Engineer: The target is a DUF3558 domain-containing protein from Nocardiaceae, possibly just one domain of it, and the binder is an 81-residue minibinder.

Target: MRKWFAVLSAAIVLVGGCSRNVEPEAVAEQTRWDPCSITPEAIAATGLDPAYRDEGWGEGIVVEDWERCAFRPPGSDVLYVFSVKSSLEYSLDDLRQDPRNFEDHDVVLGDREAYQYRTKVAESAVTCNVGVDLPPGVVVFMANFMGDMTAETDPCAIVFAHASDLVYALPAAAK

Starting design: NQREAIEFLMDLASDVDFLYDAVEGRPGPSKKVKFSPEAYKSFLTRVSKLDFDKLSEKTIKIIDVLKKKAKFIFEKLKKKQ

Predicted complex (target, then binder):
Amino acid sequence: MRKWFAVLSAAIVLVGGCSRNVEPEAVAEQTRWDPCSITPEAIAATGLDPAYRDEGWGEGIVVEDWERCAFRPPGSDVLYVFSVKSSLEYSLDDLRQDPRNFEDHDVVLGDREAYQYRTKVAESAVTCNVGVDLPPGVVVFMANFMGDMTAETDPCAIVFAHASDLVYALPAAAK
Amino acid sequence: NQREAIEFLMDLASDVDFLYDAVEGRPGPSKKVKFSPEAYKSFLTRVSKLDFDKLSEKTIKIIDVLKKKAKFIFEKLKKKQ
């Protein structure tokens, strides 16, 4: 009985017409988060090269429902590319439902629910991804390894470590 | 030069995976993808400039798969207009 009084009194009185005038639609959530907005200082803290970023999808490629920014480790030997992609049009559950993902499972990234999964480009190409709901939408961190990826390098360990270092730089999760 | 070409191919490899899925119409990361003929020609030109003698066997295999996926994507998008 006491719990009901608290819930009812909050809902009825304040919603009247006033709330509608306060929130213009123009503030709306239509803007995709730009992964290239991650600061050079945040990138440096991961151990990636703070002076390098590659925005977009490359010459002649247009992907209208994703933003992308790519990073790399410092130095002349590039063992992997680390990319961050964001979309308003997909969810974490959309990522989970792709049957081509393998060695996949749910993880926790800071305080956020996340999904770790591998994908193949070719028989020998190895990636690992961490997707995080960013209501609205989703962010995907990816480590894509090229060259000899045998013993010493685990793309999933790398992507998880970098994503963990960067999760606080994401927009706050919606309530 | 050679390093820059490999970095470009590595970036494109992750994006070709998204593009391949989008073109096949699967429930996946994208349904709004365009891939121009100039992008395909630029890709082939960059690959032709690689010094294959300095690439690992695994990297050469990745390049071959990317060439096949790029060709598939281009033909699919050309068909859709």
């Amino acid at each position: 009985m006491r719990k009901w009084f608290a819930v009812l009194s909050a809902a009825i009185v304040l919603v009247g017409g006033c709330s509608r005038n306060v929130e213009p639609e123009a503030v709306a959530e239509q803007t995709r988060w730009d992964p290239c907005s991650i600061t050079p200082e945040a990138i440096a803290a991961t151990g990636l090269d703070p002076a390098y970023r590659d925005e977009g999808w490359g010459e002649g490629i247009v992907v209208e429902d994703w933003e992308r920014c790519a990073f790399r480790p410092p130095g002349s030997d590039v063992l992997y590319v680390f990319s961050v992609k964001s979309s308003l049009e997909y969810s974490l559950d959309d990522l989970r439902q792709d049957p081509r993902n393998f060695e996949d499972h749910d993880v926790v990234l800071g305080d956020r629910e996340a999904y770790q999964y591998r994908t193949k480009v070719a028989e020998s190409a190895v990636t690992c991804n961490v997707g995080v709901d960013l209501p609205p939408g989703v962010v995907v961190f990816m480590a894509n390894f090229m060259g000899d990826m045998t013993a010493e390098t685990d793309p999933c360990a790398i992507v998880f470590a970098h994503a963990s270092d960067l999760v606080y730089a994401l927009p706050a999760a919606a309530k | 030069n050679q390093r820059e070409a490999i970095e470009f191919l590595m970036d494109l490899a992750s994006d070709v995976d998204f593009l391949y899925d989008a073109v096949e119409g699967r429930p996946g990361p994208s349904k709004k993808v365009k891939f121009s003929p100039e992008a395909y020609k630029s890709f082939l030109t960059r690959v032709s400039k690689l010094d294959f003698d300095k690439l690992s066997e695994k990297t050469i295999k990745i390049i071959d798969v990317l060439k096949k996926k790029a060709k598939f994507i281009f033909e699919k998008l050309k068909k859709k207009q």

How does it sit?

Analyst: All structures and outcomes here are model predictions, not experimental results. The binder's first helix lies across a target sheet that includes V81, M142 and M146. A short binder strand pairs with the backbone around target V62, and the third helix rests against target V121 to A125.

Engineer: What does K58V do in the third helix?

Analyst: Predicted binding is about the same. Lysine lies against target S124, while the valine's position is too uncertain to interpret. The starting design remains the incumbent.

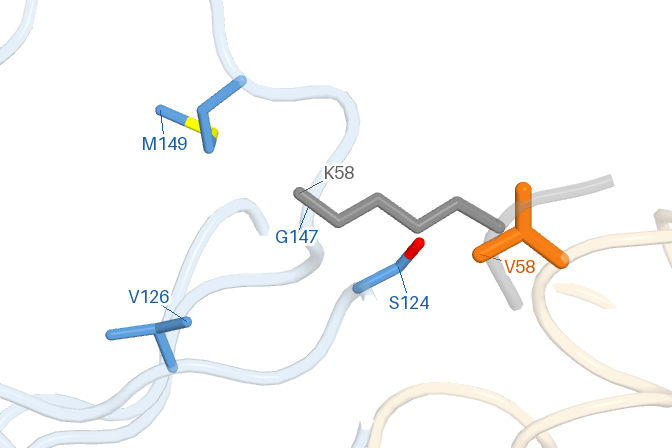
K58V near target S124 and G147, with the old side chain gray, the new one orange and target residues blue. In every panel, a dashed line is a polar contact in that particular model; the text goes by what most predictions agree on, which may be fewer bonds.

Engineer: And D15V, in the first helix?

Analyst: The modelled interface improves, making this the incumbent. Aspartate forms salt bridges with target R68 and K85 and touches W57. Valine gives up the bridges but packs against target W57 and I61. Burying a charge costs favorable interactions with water, so a nonpolar group may suit this spot better.

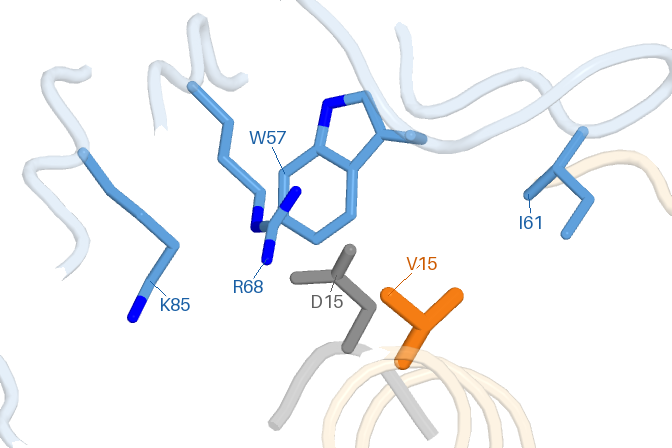
D15V among target W57, I61, R68 and K85.

Engineer: What about E7L, in the same helix?

Analyst: The modelled interaction is essentially unchanged, so the incumbent stays. Leucine loses the salt bridge to target R72 but packs against that arginine and still meets V78. Nonpolar contact may offset the lost charge pairing.

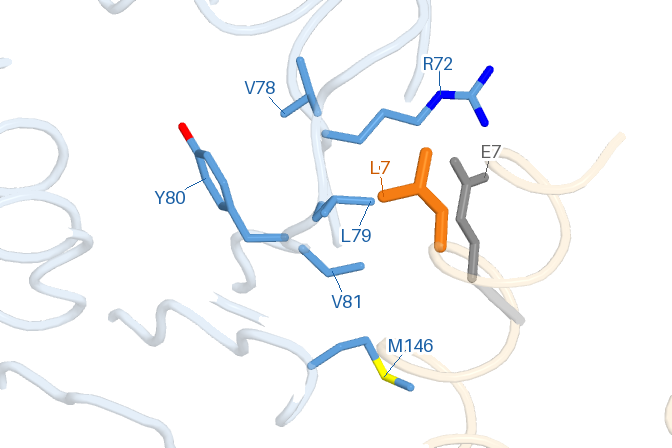
E7L beside target R72 and V78.

Engineer: How does M10L+S14Q+K34E fare?

Analyst: It is predicted to bind far more tightly, and all three mutations carry forward. Like methionine, L10 touches target M146 and hydrogen-bonds to N144 through its backbone, but it also packs against L79, Y80, V81 and F145. Where serine only meets target V121, the longer Q14 hydrogen-bonds to R68, S83, N144 and the V81 backbone. In the strand, E34 keeps the pairing with target V62. Fuller packing and new hydrogen bonds plausibly help, though no mutation can be credited individually.

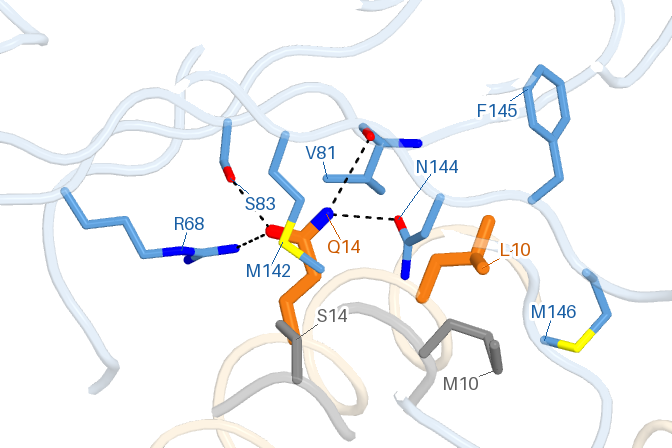
M10L and S14Q among target R68, V81, S83, N144 and M146.

Engineer: Next is K32R, in the loop before the strand.

Analyst: This design is predicted to bind worse and is dropped. Arginine keeps lysine's backbone pairing with target E64 and adds a salt bridge to it. However, binder R3 and I6 lose target L79, and Q14 loses its bond to N144. Those distant losses may outweigh the bridge.

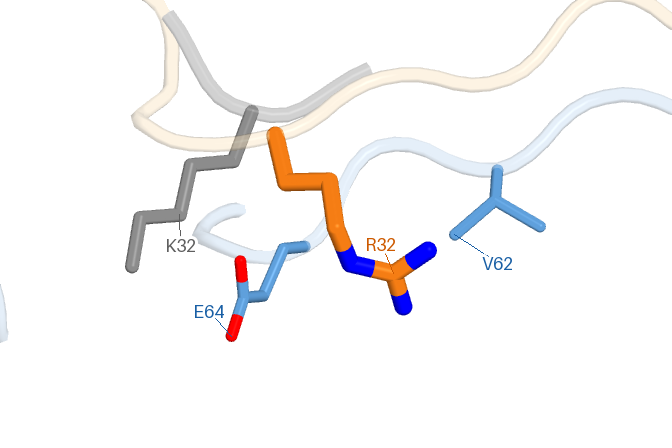
K32R near target V62 and E64.

Engineer: What happens with R3K, at the start of the first helix?

Analyst: The modelled interaction gets weaker, so R3 stays. Arginine hydrogen-bonds to the backbone of target P73, P74, G75 and D77 and rests on L79. Lysine only forms a salt bridge with D77, and neighboring binder residues lose L79 too. Arginine's broad, flat tip probably holds this loop in a way a single amine cannot.

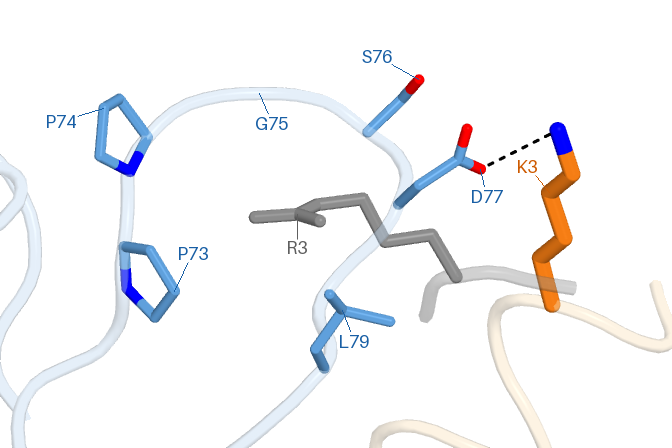
R3K at the target loop from P73 to L79.

Engineer: And E7R?

Analyst: It is expected to be a weaker binder than the incumbent and is not kept. Glutamate here hydrogen-bonds to target Y52 and bridges to R72. Arginine loses both and puts a positive charge beside R72. Since neutral leucine is tolerated in the earlier design, repulsion is a likely cause.

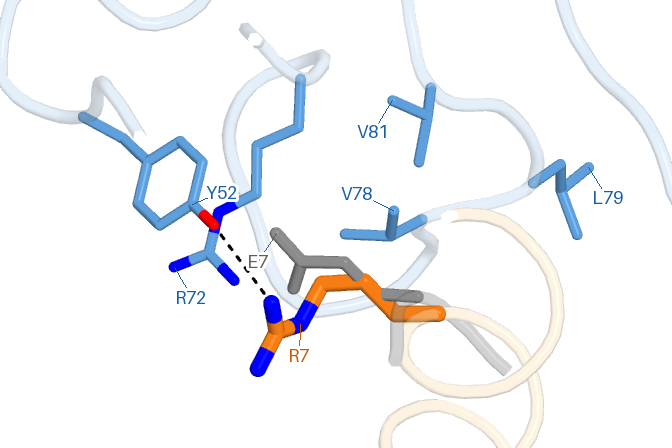
E7R near target Y52, R72 and V78.

Engineer: What does L19E do, further along that helix?

Analyst: The modelled interface deteriorates sharply, so leucine stays. It packs against target I61, whereas glutamate finds no stable partner. Binder L10 also loses target L79 and Y80. A charge seems poorly suited to covering the nonpolar I61.

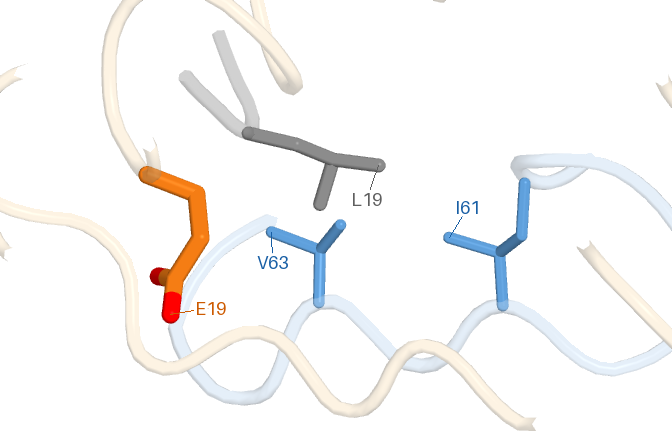
L19E beside target I61 and V63.

Engineer: How about D21E?

Analyst: The design is predicted to bind more weakly, and the incumbent stands. Both acids form a salt bridge with target R100, but the longer glutamate also comes close to the negative D98. That could contribute, although aspartate sits near D98 in other models, so the explanation is tentative.

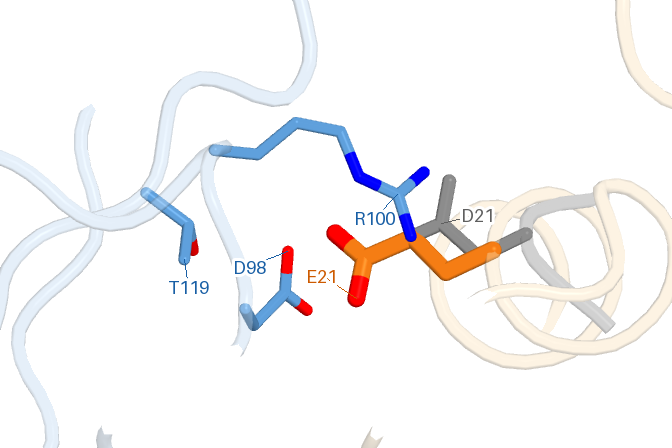
D21E near target D98 and R100.

Engineer: What about R3Y+F18V+P27D?

Analyst: Together they are predicted to bind worse, and none is kept. Y3 rests on target D77 without arginine's backbone hydrogen bonds. V18 still meets target W57 and V63 but lacks phenylalanine's reach to W66 and K85. In the binder loop, proline only grazes target D98, and aspartate makes no lasting contact. The blame cannot be divided among them.

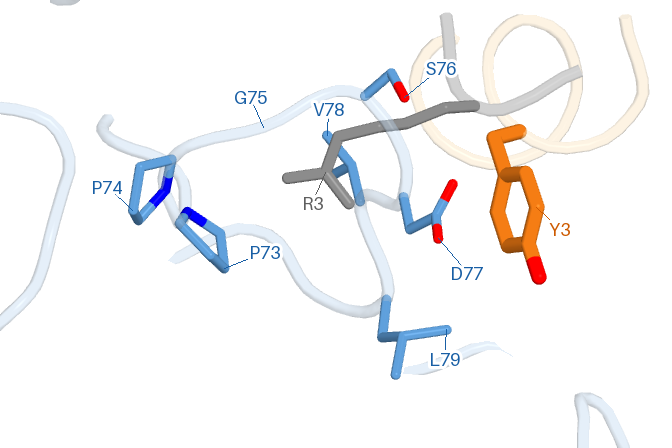
R3Y at the target loop from P73 to L79.

Engineer: And I62V, in the third helix?

Analyst: This is expected to be a stronger binder and becomes the incumbent. Valine keeps isoleucine's contacts with target S124 and M146 and adds A125. The smaller side chain may let the helix settle more snugly, even though binder L10 loses target L79.

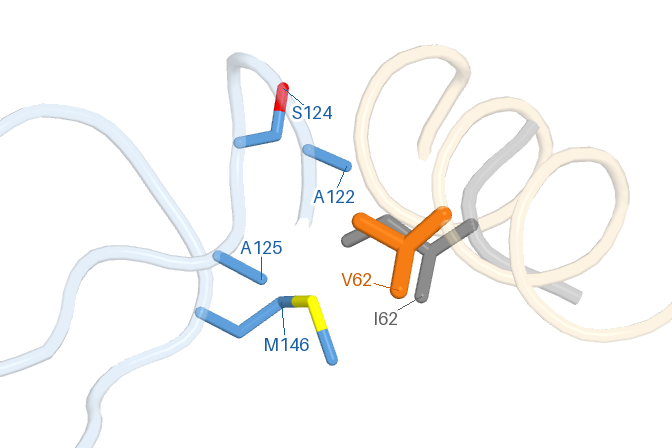
I62V among target A122, S124, A125 and M146.

Engineer: What does K58Y do?

Analyst: The modelled interaction gets weaker, so lysine stays. In this incumbent it forms a salt bridge with target D148. Tyrosine trades that for packing on G147 and D148 and a backbone hydrogen bond to S124. The lost bridge may matter, but it is absent from the starting design, where valine makes no clear difference.

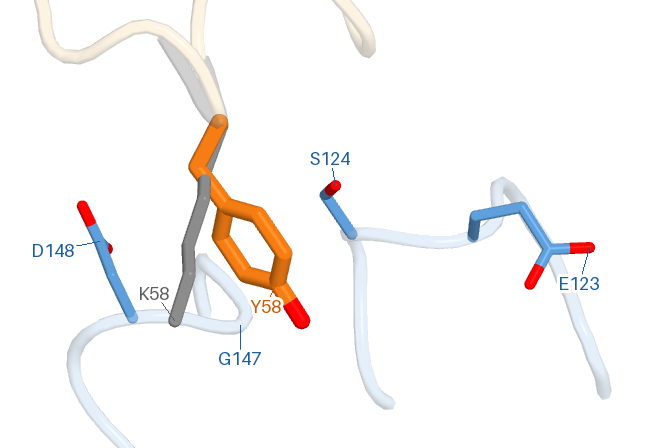
K58Y near target S124, G147 and D148.

Engineer: How does R3K fare on this incumbent?

Analyst: It is predicted to bind much worse and is dropped. Lysine contacts target S76 and D77, giving up arginine's bonds to the P73 and P74 backbone and its packing on G75 and L79. Binder I6 loses L79 again, which suggests that arginine helps seat this end of the helix.

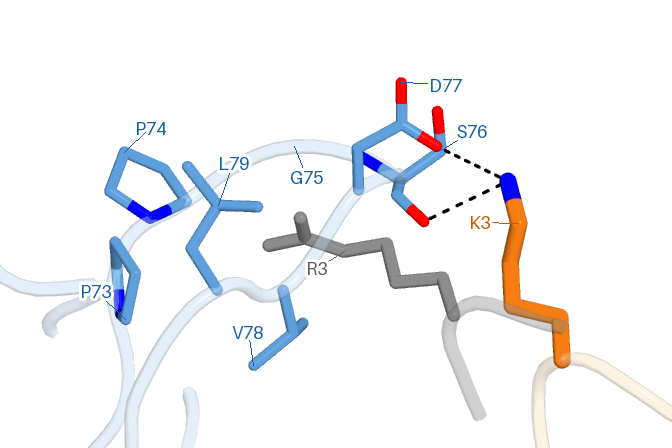
R3K beside target P73, P74, S76, D77 and L79.

Engineer: What happens with Q14E+V33S+S36T?

Analyst: The modelled interface deteriorates greatly, and the incumbent stays. E14 forms salt bridges with target R68 and K85 and keeps S83, but loses the hydrogen bonds to N144 and the V81 backbone. Unlike glutamine, a charged glutamate side chain cannot donate such bonds. S33 hardly reaches target V63, which valine packs against, while T36 preserves serine's bonds to target G60. Positions 14 and 33 are the likelier causes, but neither is isolated.

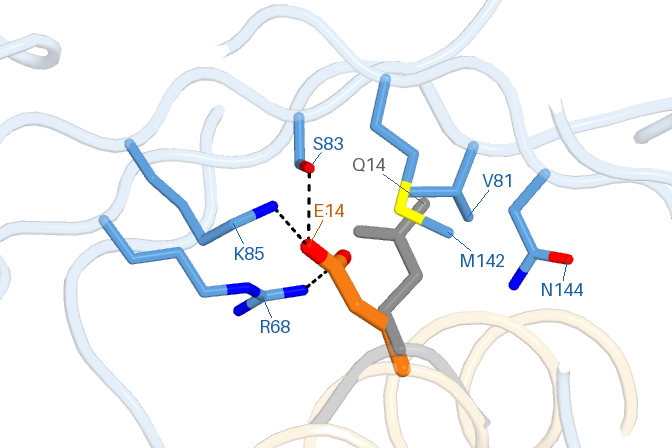
Q14E among target R68, V81, S83, K85 and N144.

Engineer: And R26L, in the loop after the first helix?

Analyst: It is expected to be a weaker binder, so R26 remains. Arginine bridges to target D98 despite lying near the positive R100. Leucine only packs on R100. The attraction to D98 appears to be worth more than relief from that repulsion.

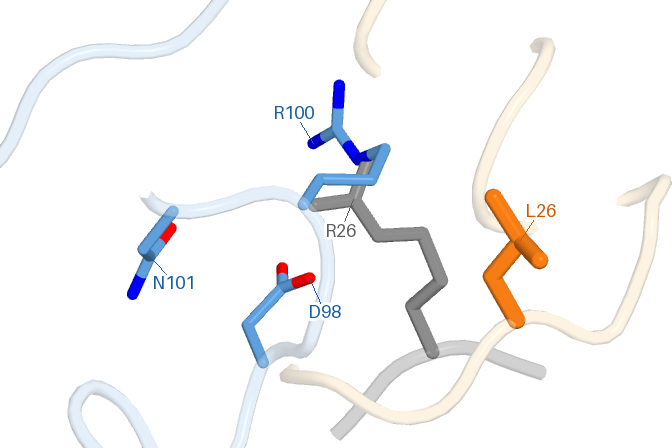
R26L near target D98, R100 and N101.

Engineer: What about K69L, in the third helix?

Analyst: The design is predicted to bind more weakly and is set aside. Lysine hydrogen-bonds to the backbone of target V121. Leucine scarcely brushes that residue and has no side-chain donor, which probably explains the loss.

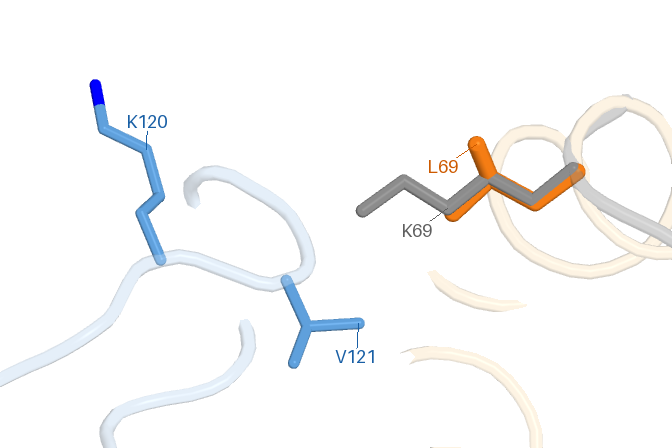
K69L beside target K120 and V121.

Engineer: How does F35Y fare in the strand?

Analyst: The modelled interaction gets weaker, so phenylalanine stays. Both rings pack against target I61, and the contacts do not explain the difference.

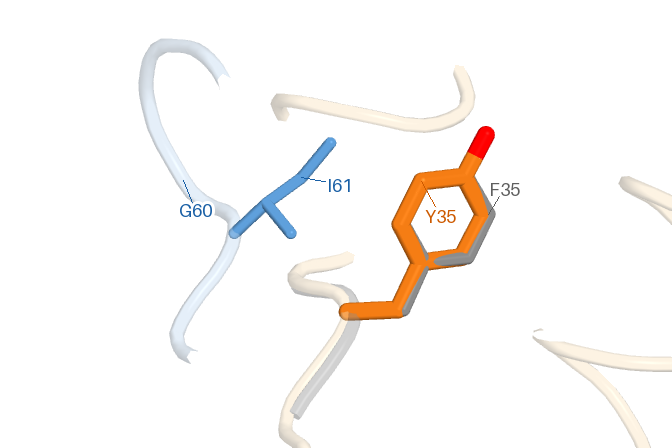
F35Y beside target G60 and I61.

Engineer: Which design is best overall?

Analyst: The one carrying M10L+S14Q+D15V+K34E+I62V. It is predicted to bind far better than the start, and its modelled interface is confident.

Final design: NQREAIEFLLDLAQVVDFLYDAVEGRPGPSKKVEFSPEAYKSFLTRVSKLDFDKLSEKTIKVIDVLKKKAKFIFEKLKKKQ

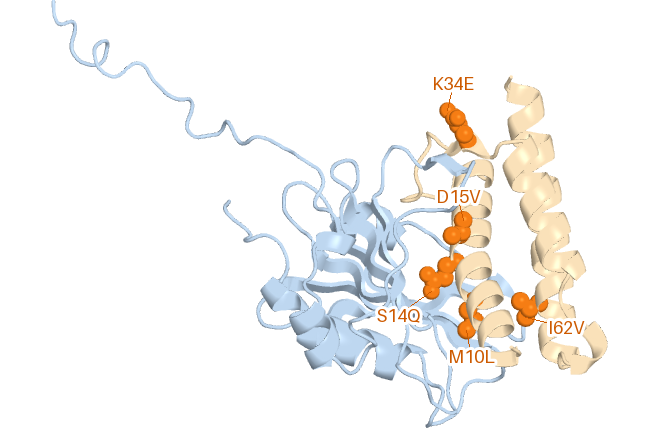
The final complex, with the target pale blue, the binder pale orange and side chains that differ from the start as orange spheres.

Engineer: So what does this target want from a binder?

Analyst: The predictions favor a first helix that mixes nonpolar packing with well-placed hydrogen bonds. Binder V15 and L19 cover target W57 and I61, and R3 holds the backbone at target P73 and P74. Binder L10 against target V81 and M146, Q14 bonding to target S83 and N144, and F18 against target W66 also look central, though their evidence comes from combined mutations.

Around that core, the models favor strand pairing with target V62, phenylalanine at binder 35 and a compact valine at binder 62. They also favor keeping binder D21 by target R100, R26 by target D98, K58 by target D148 and K69 by the target V121 backbone.

They disfavor acids at binder positions 15 and 19, a positive charge facing target R72, and tyrosine at binder 58. Conservative swaps such as R3K, D21E, K32R and F35Y are also predicted to weaken binding, so neither similar chemistry nor an extra salt bridge guarantees a better fit.